Scientist: The target is a UBC core domain-containing protein from Bursaphelenchus: MDIPCGTIPNESPSIASSRLLAEANFLKENPIEDCEAFPQFDDIMKWTAVVRGPKGSYYEGGTFFFEMHFSKDYPHIPPLLVFLTRIYHPRINVKGEIDLPMLNQLTWNPCGTVGDVLKGVRALLMEKIEEDDDKQEETIAREWTKRFAC

The starting nanobody, numbered sequentially along its chain: DVQLVESGGGLVQPGGSLRLSCAASGRTVRHYPMGWFRQAPGKAREFVVAIDWTGYTEDAVSLEGRFTISRDNAKNTVYLQINSLRPEDTAVYYCASDRNGGYDDFGGEDAYDYWGQGTLVTVSS

Modelled complex:
Amino acid sequence: MDIPCGTIPNESPSIASSRLLAEANFLKENPIEDCEAFPQFDDIMKWTAVVRGPKGSYYEGGTFFFEMHFSKDYPHIPPLLVFLTRIYHPRINVKGEIDLPMLNQLTWNPCGTVGDVLKGVRALLMEKIEEDDDKQEETIAREWTKRFAC
Amino acid sequence: DVQLVESGGGLVQPGGSLRLSCAASGRTVRHYPMGWFRQAPGKAREFVVAIDWTGYTEDAVSLEGRFTISRDNAKNTVYLQINSLRPEDTAVYYCASDRNGGYDDFGGEDAYDYWGQGTLVTVSS
């Protein structure tokens, strides 16, 4: 059962909470390989997520935790993601904030799900990071994966 | 053998501007957090501003945005632009680099393992 775009699941105290409860149940019954996400015990609007570093990437063998913070306007406003596991990536800053195009408010699709976000994060880690001048990105990313994510 | 060498300090008048440089060797400024700190006479060293590998910057709120960090990757150099200089800006300014990066304490001294020798800025009344 797909989660309805922009609709309220029955019997929920808020639109965002109802949607997130439905998404949590959907992910539990339809797990995504190498990705997990679930609400924190005391707050349906705050989730813990895990992605495994993709095979063939600089992050291979790593386990990366991040938080997803949802507002009351979810799903019309995307979640905010904050990485907890240290990672070197040109689109993830020192605060763990991620520049993932699908999460931009101008381009966010309210039909998008937590599952889609998990796949998007993992796809970002698969992208080849092109750097012409020094080739250090690969070395640093692998070093940090070994130090912080294993 | 990471080395950081600051330059551009000197005597300036209140209200003036100054740009400090930090030339790095042994690592590229593009890929590591780089920061500026300062130590006024008789005071603890304090955070001024920092930049990370994504271009994210953070500055000390107390400095009211008068300090701006930038970098030139081709010259492997980080800059500190200081505007509207005040006598309380008199200090030794240090360039610093984070050994391994981290999400903790981006504006804290403990996040930085490599330090330059410092360059003195004196703002005369």

Colleague: The structures and outcomes we discuss are a model's predictions, plausible but not verified by measurement.

Scientist: Is the variant with P33I in CDR1 and D104P in CDR3 predicted to bind more or less avidly than the start?

Colleague: More avidly, so it becomes the parent. Neither position had a steady contact. Now Ile33 grazes the target's Val94, and Pro104 grazes Arg86 and Val94. Proline may stiffen the loop, but these contacts explain little, especially as the binder's Arg30 loses a salt bridge and Tyr103 loses some contacts.

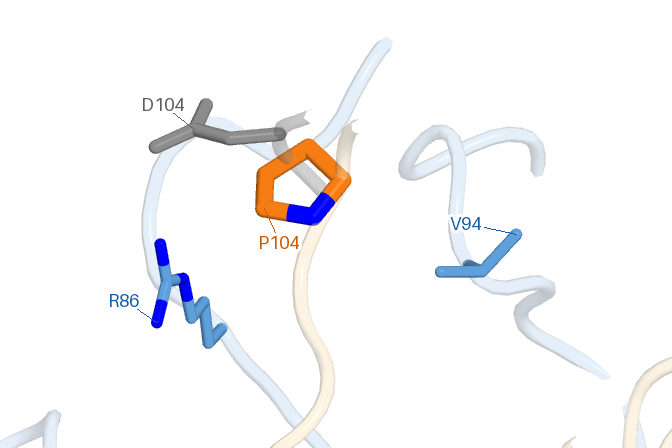
D104P near Arg86 and Val94, with the old side chain gray, the new one orange and target residues blue. Dashes in these pictures mark polar contacts in a single prediction; the text follows the consensus of the predictions, so the two can differ.

Scientist: Does R99G with Y103E, both in CDR3, lose or gain predicted affinity?

Colleague: It gains, and both mutations carry forward. Tyr103 only brushed the target's Arg86, whereas negatively charged Glu103 forms a salt bridge with it. That is a plausible cause, though removing Arg99 could matter too, even without a steady contact there.

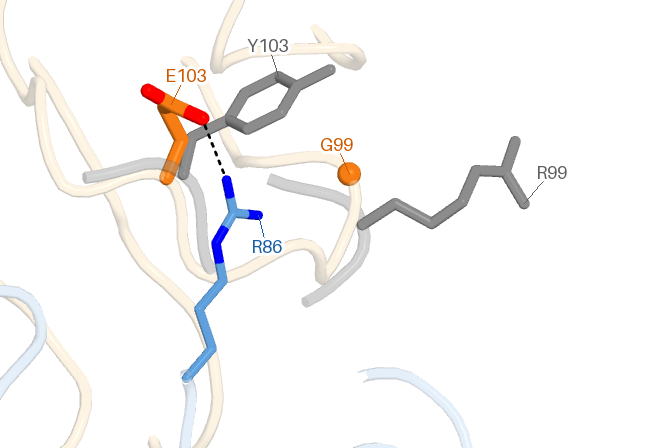
Y103E and R99G, with the target's Arg86.

Scientist: In which direction do N100R and F106L push predicted binding?

Colleague: Nowhere much, so the parent stays. Arg100 keeps a backbone hydrogen bond to the target's Arg147 but loses asparagine's bonds to Trp144. Leu106 rests against the target's Val94 as phenylalanine did, suggesting that either hydrophobic side chain serves.

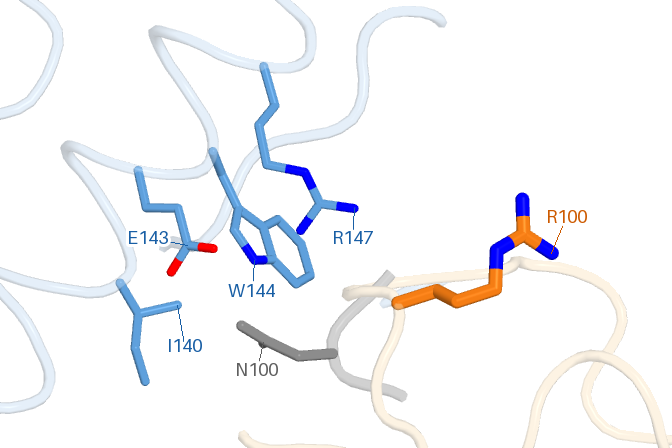
N100R beside the target's Ile140, Glu143, Trp144 and Arg147.

Scientist: If built, would a variant with G101E and P104I beat the parent?

Colleague: Probably not; it is predicted to fall short. Glu101 trades glycine's backbone bond to the target's Arg86 for a salt bridge with Arg147. Ile104 lies against Arg86 and Val94 but lacks proline's backbone bond to Lys95. The binder's Glu103 also loses its salt bridge, so the new contacts may cost a better loop arrangement.

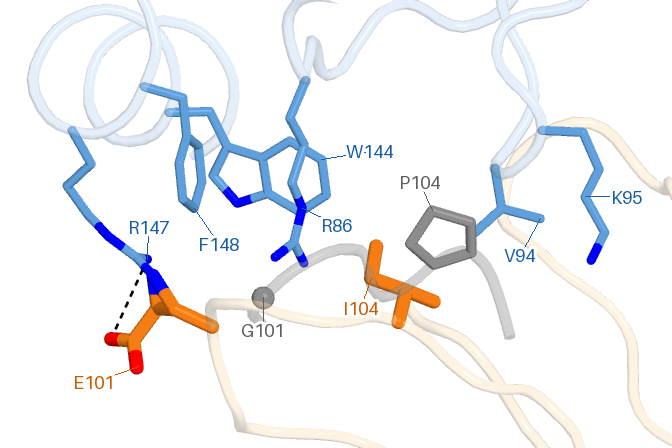
G101E and P104I among the target's Arg86, Val94, Lys95 and Arg147.

Scientist: Do R30T and Y32S in CDR1 make predicted binding more or less avid?

Colleague: Less avid. Arg30 only skimmed the target's Glu131 and Asp132, but Tyr32 sat against Ile140 on a helix. Neither replacement holds a steady contact. Serine is probably too small to cover that hydrophobic residue, although neighboring contacts shift as well.

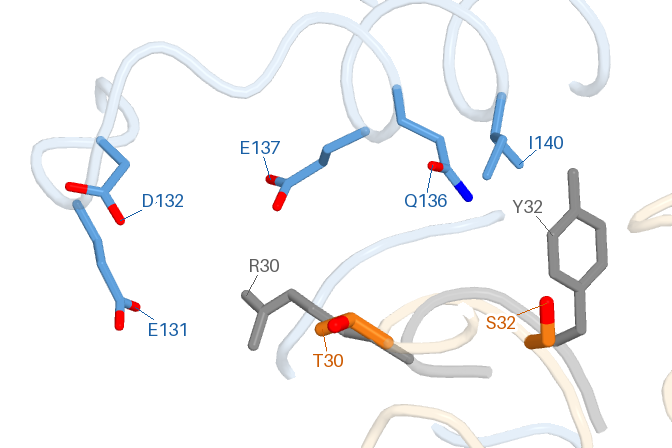
R30T and Y32S with the target's Glu131, Asp132 and Ile140.

Scientist: Is Y56T in CDR2, together with P104R, expected to lose or gain affinity?

Colleague: To lose it. Tyr56 spanned the target's Asn93, Val94 and Lys95, while threonine reaches only Asn93, adding a hydrogen bond. Arg104 bonds to the target's backbone at Phe83, Leu84 and Lys95, but brings positive charge close to Arg86, and the Glu103 salt bridge disappears. Lost coverage and repulsion could both contribute.

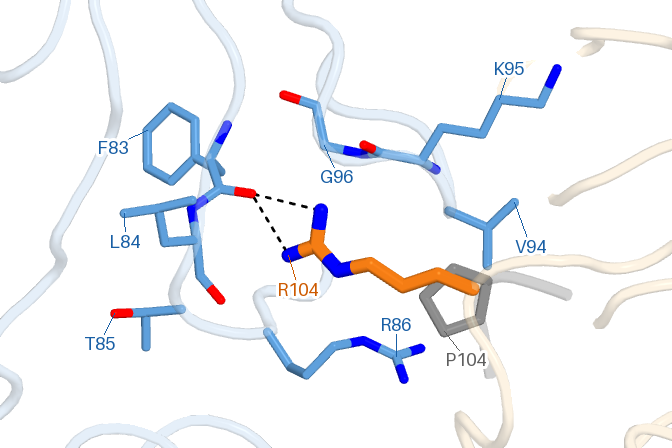
P104R near the target's Phe83, Leu84, Arg86 and Lys95.

Scientist: Which way do G101W and F106L move predicted binding?

Colleague: Upward, making this the new parent. Trp101 preserves the backbone bond to the target's Arg86 and adds packing against Arg147 and Phe148 on the helix. A broad aromatic ring suits both a phenyl ring and arginine's flat, charged end. Leu106 simply keeps the Val94 contact, so tryptophan is the likelier contributor, though it isn't tested alone.

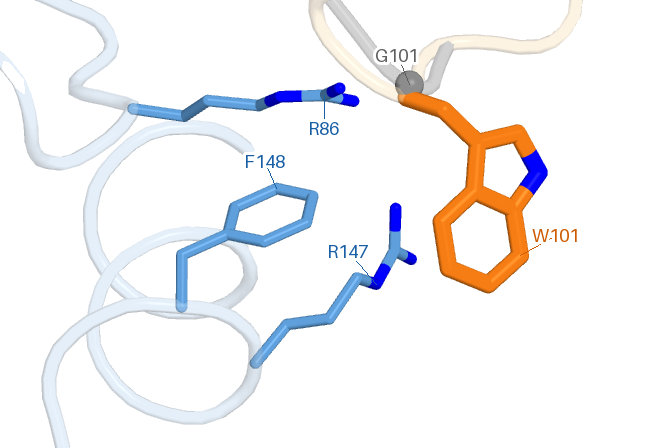
G101W with the target's Arg86, Arg147 and Phe148.

Scientist: Would Y56R with G102D be expected to outdo this parent?

Colleague: No, it would probably fall far short. Arg56 forms a salt bridge with the target's Glu97 but gives up Val94. Gly102 only grazed the target, whereas Asp102 pairs with Arg147. Meanwhile, the binder's His31 and Asn100 lose backbone bonds to Tyr88 and Trp144, and Tyr32 leaves Ile140. Two new salt bridges apparently cannot compensate.

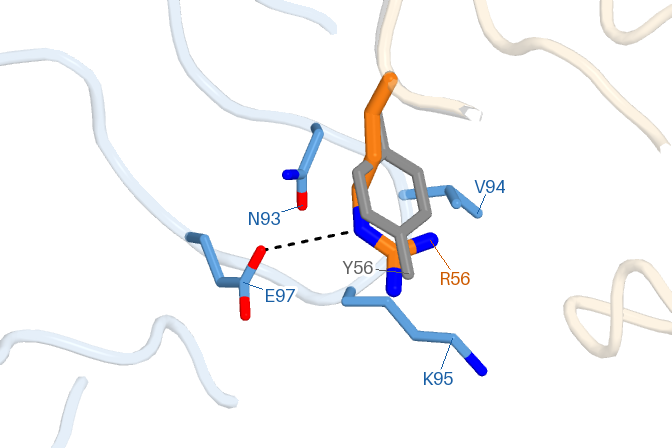
Y56R beside the target's Asn93, Val94, Lys95 and Glu97.

Scientist: Does R30Y with G102D bind more or less avidly in the prediction?

Colleague: Far less avidly. Tyr30 has no steady contact, but Arg30 was only brushing the target's Asp133. Asp102 again pairs with Arg147, while the binder's Asn100 loses both its hydrogen bonds and its packing with Trp144. That suggests aspartate disturbs the neighboring stretch of CDR3.

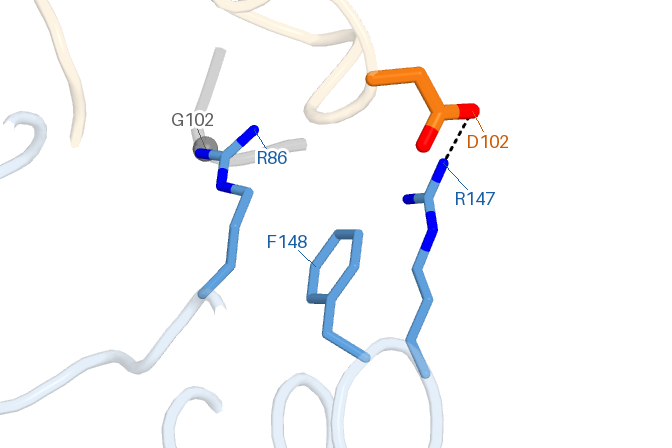
G102D near the target's Arg86, Arg147 and Phe148, with the old binder laid onto the new pose.

Scientist: Does Y32T with G102D lose or gain predicted affinity?

Colleague: It loses a great deal. Thr32 gives up the target's Ile140, Asp102 forms no salt bridge, and Asn100 again loses its backbone bond to Trp144. Three different pairings with G102D all fare badly, so I suspect this position needs glycine's small size or backbone freedom.

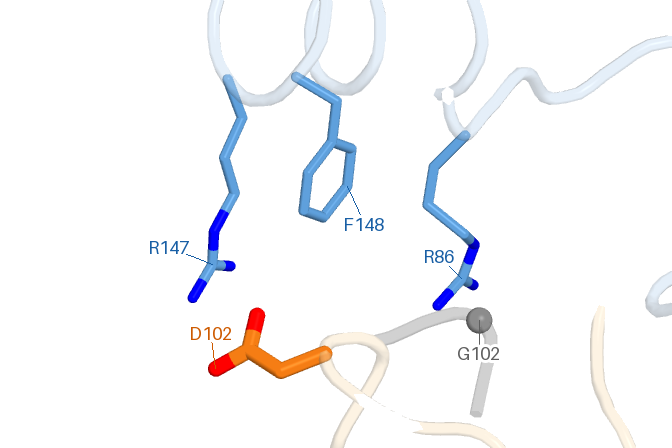
G102D with the target's Arg86, Arg147 and Phe148, the old binder superimposed on the new pose.

Scientist: In which direction do W101L and L106D push computed binding?

Colleague: Sharply downward. Leu101 keeps the backbone bond to the target's Arg86 and contacts Trp144 and Phe148, but no longer covers Arg147. Asp106 abandons Val94, whose hydrophobic side chain offers a charge nothing to pair with. Either change could be costly.

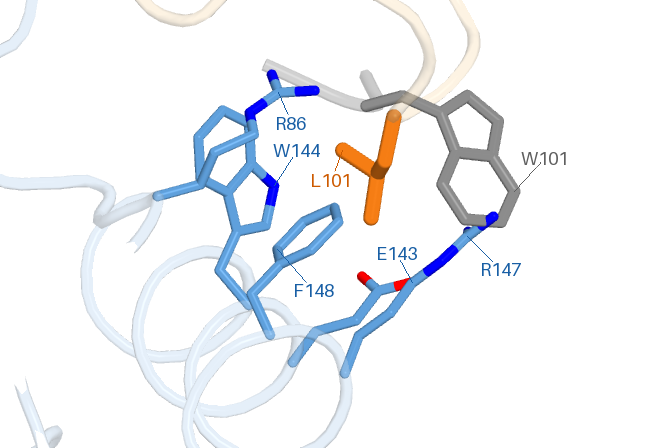
W101L among the target's Arg86, Trp144, Arg147 and Phe148.

Scientist: Assuming it were built, would a variant with D52Y and E58F in CDR2 beat the parent?

Colleague: Probably not; it is predicted to be far weaker. In the parent, Asp52 nestles against the target's Asn93 and Val94 and bonds to the Val94 backbone, while Glu58 pairs with Lys95. The variant has no reliable placement on the target, so I can only infer that bulky rings are poor substitutes for these acids.

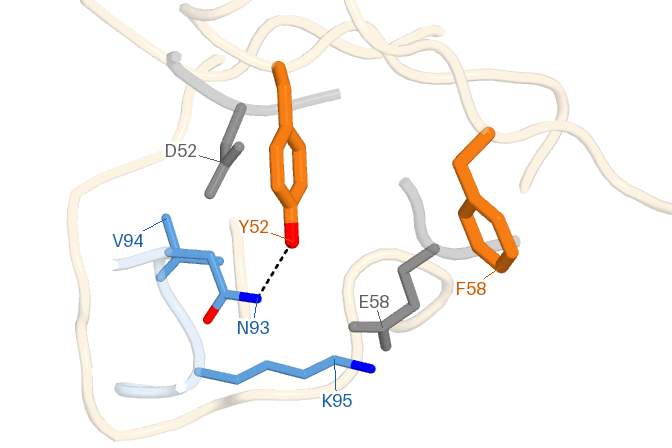
D52Y and E58F with the target's Asn93, Val94 and Lys95.

Scientist: Is T54S with N100G predicted to bind more or less avidly?

Colleague: About equally, so the parent stays. Ser54, lacking threonine's methyl group, keeps the target's Asn93 but loses Pro90. Gly100 retains a backbone bond to Trp144, and the binder's Trp101 gains packing against Glu143 and Trp144. That may offset the losses, or the two original side chains may contribute little.

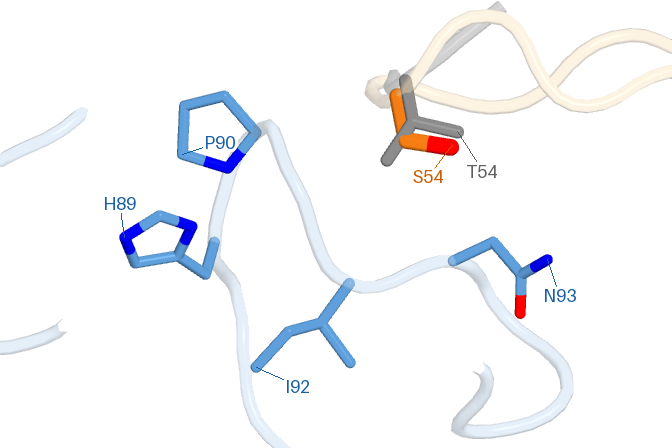
T54S beside the target's Pro90 and Asn93.

Scientist: Do T28V and Y56F bring an expected loss or gain in affinity?

Colleague: Neither, and they aren't kept. Val28 in CDR1 cannot make threonine's hydrogen bond to the target's Gln136, while Phe56 covers Asn93, Val94 and Lys95 just as tyrosine does. Both hydroxyl groups look dispensable, with the ring apparently doing the work at 56.

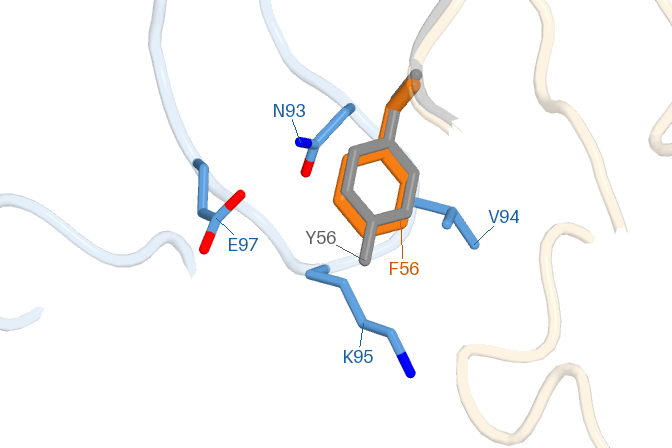
Y56F alongside the target's Asn93, Val94 and Lys95.

Scientist: Where do T28I and D52R take predicted binding?

Colleague: Far downward, and the model cannot settle on a bound arrangement. Thr28's bond to the target's Gln136 seemed expendable with valine, so suspicion falls on Arg52. Like tyrosine, it is much larger than aspartate and may not fit against the target's Asn93 and Val94.

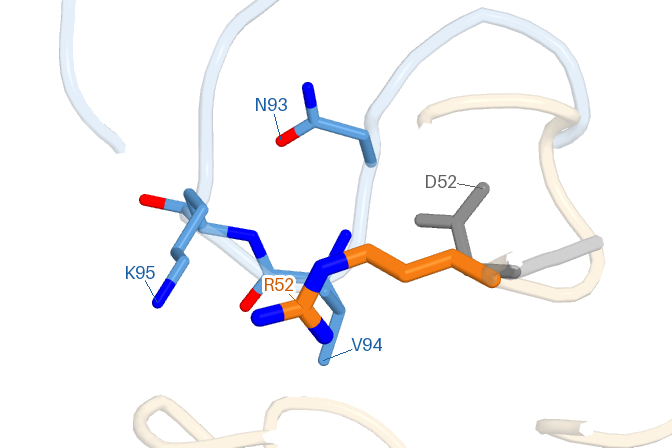
D52R near the target's Asn93, Val94 and Lys95, with the variant laid onto the parent's pose.

Scientist: Would G102L with P104D be expected to beat the parent?

Colleague: Probably not; it would fall short. Leu102 merely skims the target's Arg86 and Phe148, and Asp104 lacks proline's backbone bond to Lys95. The binder's Asn100 also loses hydrogen bonds to Trp144. This fits a preference for glycine at 102, although removing the proline clouds the comparison.

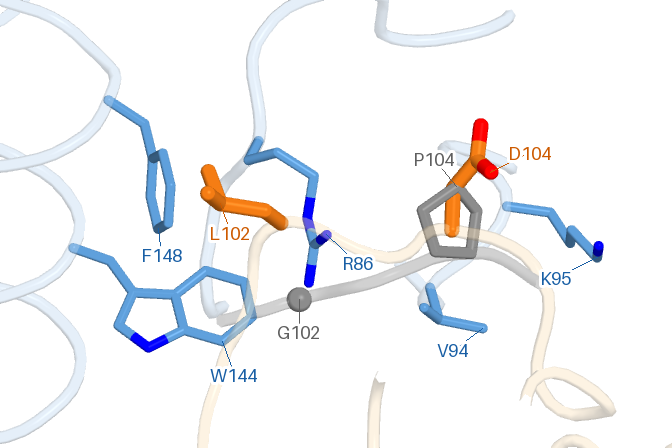
G102L and P104D among the target's Arg86, Val94, Lys95, Trp144 and Phe148.

Scientist: Does W101G with P104D give more or less avid predicted binding?

Colleague: Less avid. Without the ring, position 101 only brushes the target's Arg86, Arg147 and Phe148. Asp104 keeps the backbone bond to Lys95 this time, but Glu103 loses its salt bridge to Arg86. Both lost packing and a looser loop are plausible causes.

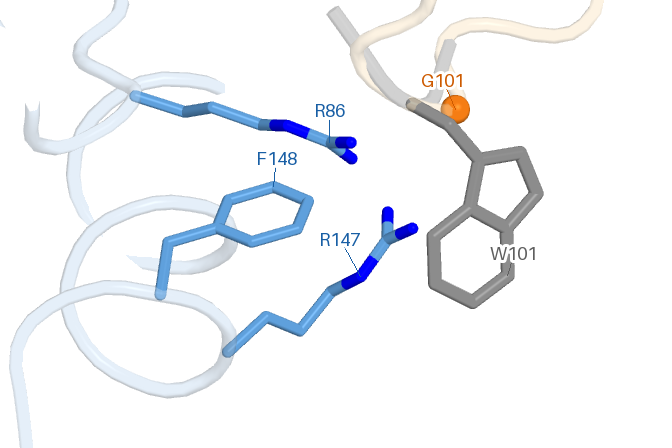
W101G with the target's Arg86, Arg147 and Phe148.

Scientist: Is R30K with W53N predicted to lose or gain affinity?

Colleague: It loses affinity. Lys30 gives up only a glancing contact. Trp53 in CDR2 lay against the target's Tyr88, Asn93, Val94 and Trp144, and bonded to the backbone of His89 and Ile92. The smaller asparagine keeps just Tyr88 and His89, which probably explains the drop.

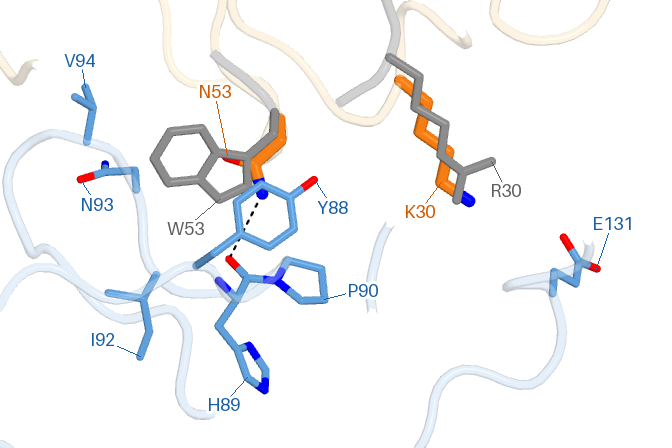
W53N and R30K, with the target's Tyr88, His89, Ile92, Asn93 and Val94.

Scientist: Which design is best overall?

Colleague: The parent carrying P33I, R99G, G101W, Y103E, D104P and F106L. It is predicted to bind far better than the start, with a confidently modelled interface.

Its sequence is: DVQLVESGGGLVQPGGSLRLSCAASGRTVRHYIMGWFRQAPGKAREFVVAIDWTGYTEDAVSLEGRFTISRDNAKNTVYLQINSLRPEDTAVYYCASDGNWGEPDLGGEDAYDYWGQGTLVTVSS

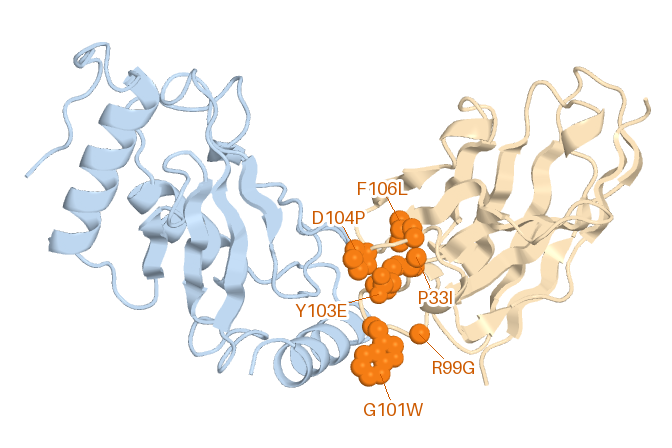
The final complex, with the target pale blue, the binder pale orange and side chains that differ from the start as orange spheres.

Scientist: What does this target want from a binder?

Colleague: The predictions favor covering both its loop from Arg86 to Lys95 and the helical surface from Gln136 to Phe148. On the loop, they favor the binder's compact Asp52, large Trp53, an aromatic ring at 56, and hydrophobic residues at 33 and 106 against Val94. The acids Glu58 and Glu103 complement the target's Lys95 and Arg86. On the helix, the binder's His31 and Tyr32 cover Ile140, while Trp101 covers Arg147 and Phe148. Gly102 and Pro104 seem to support the shape of CDR3, whereas positions 28, 54 and 100 tolerate some change.

Since every variant pairs two mutations, these assignments remain inferences. The predictions argue against bulk at 52, small residues at 32, 53 or 101, aspartate at 102 or 106, and new salt bridges that come at the expense of existing packing and backbone bonds.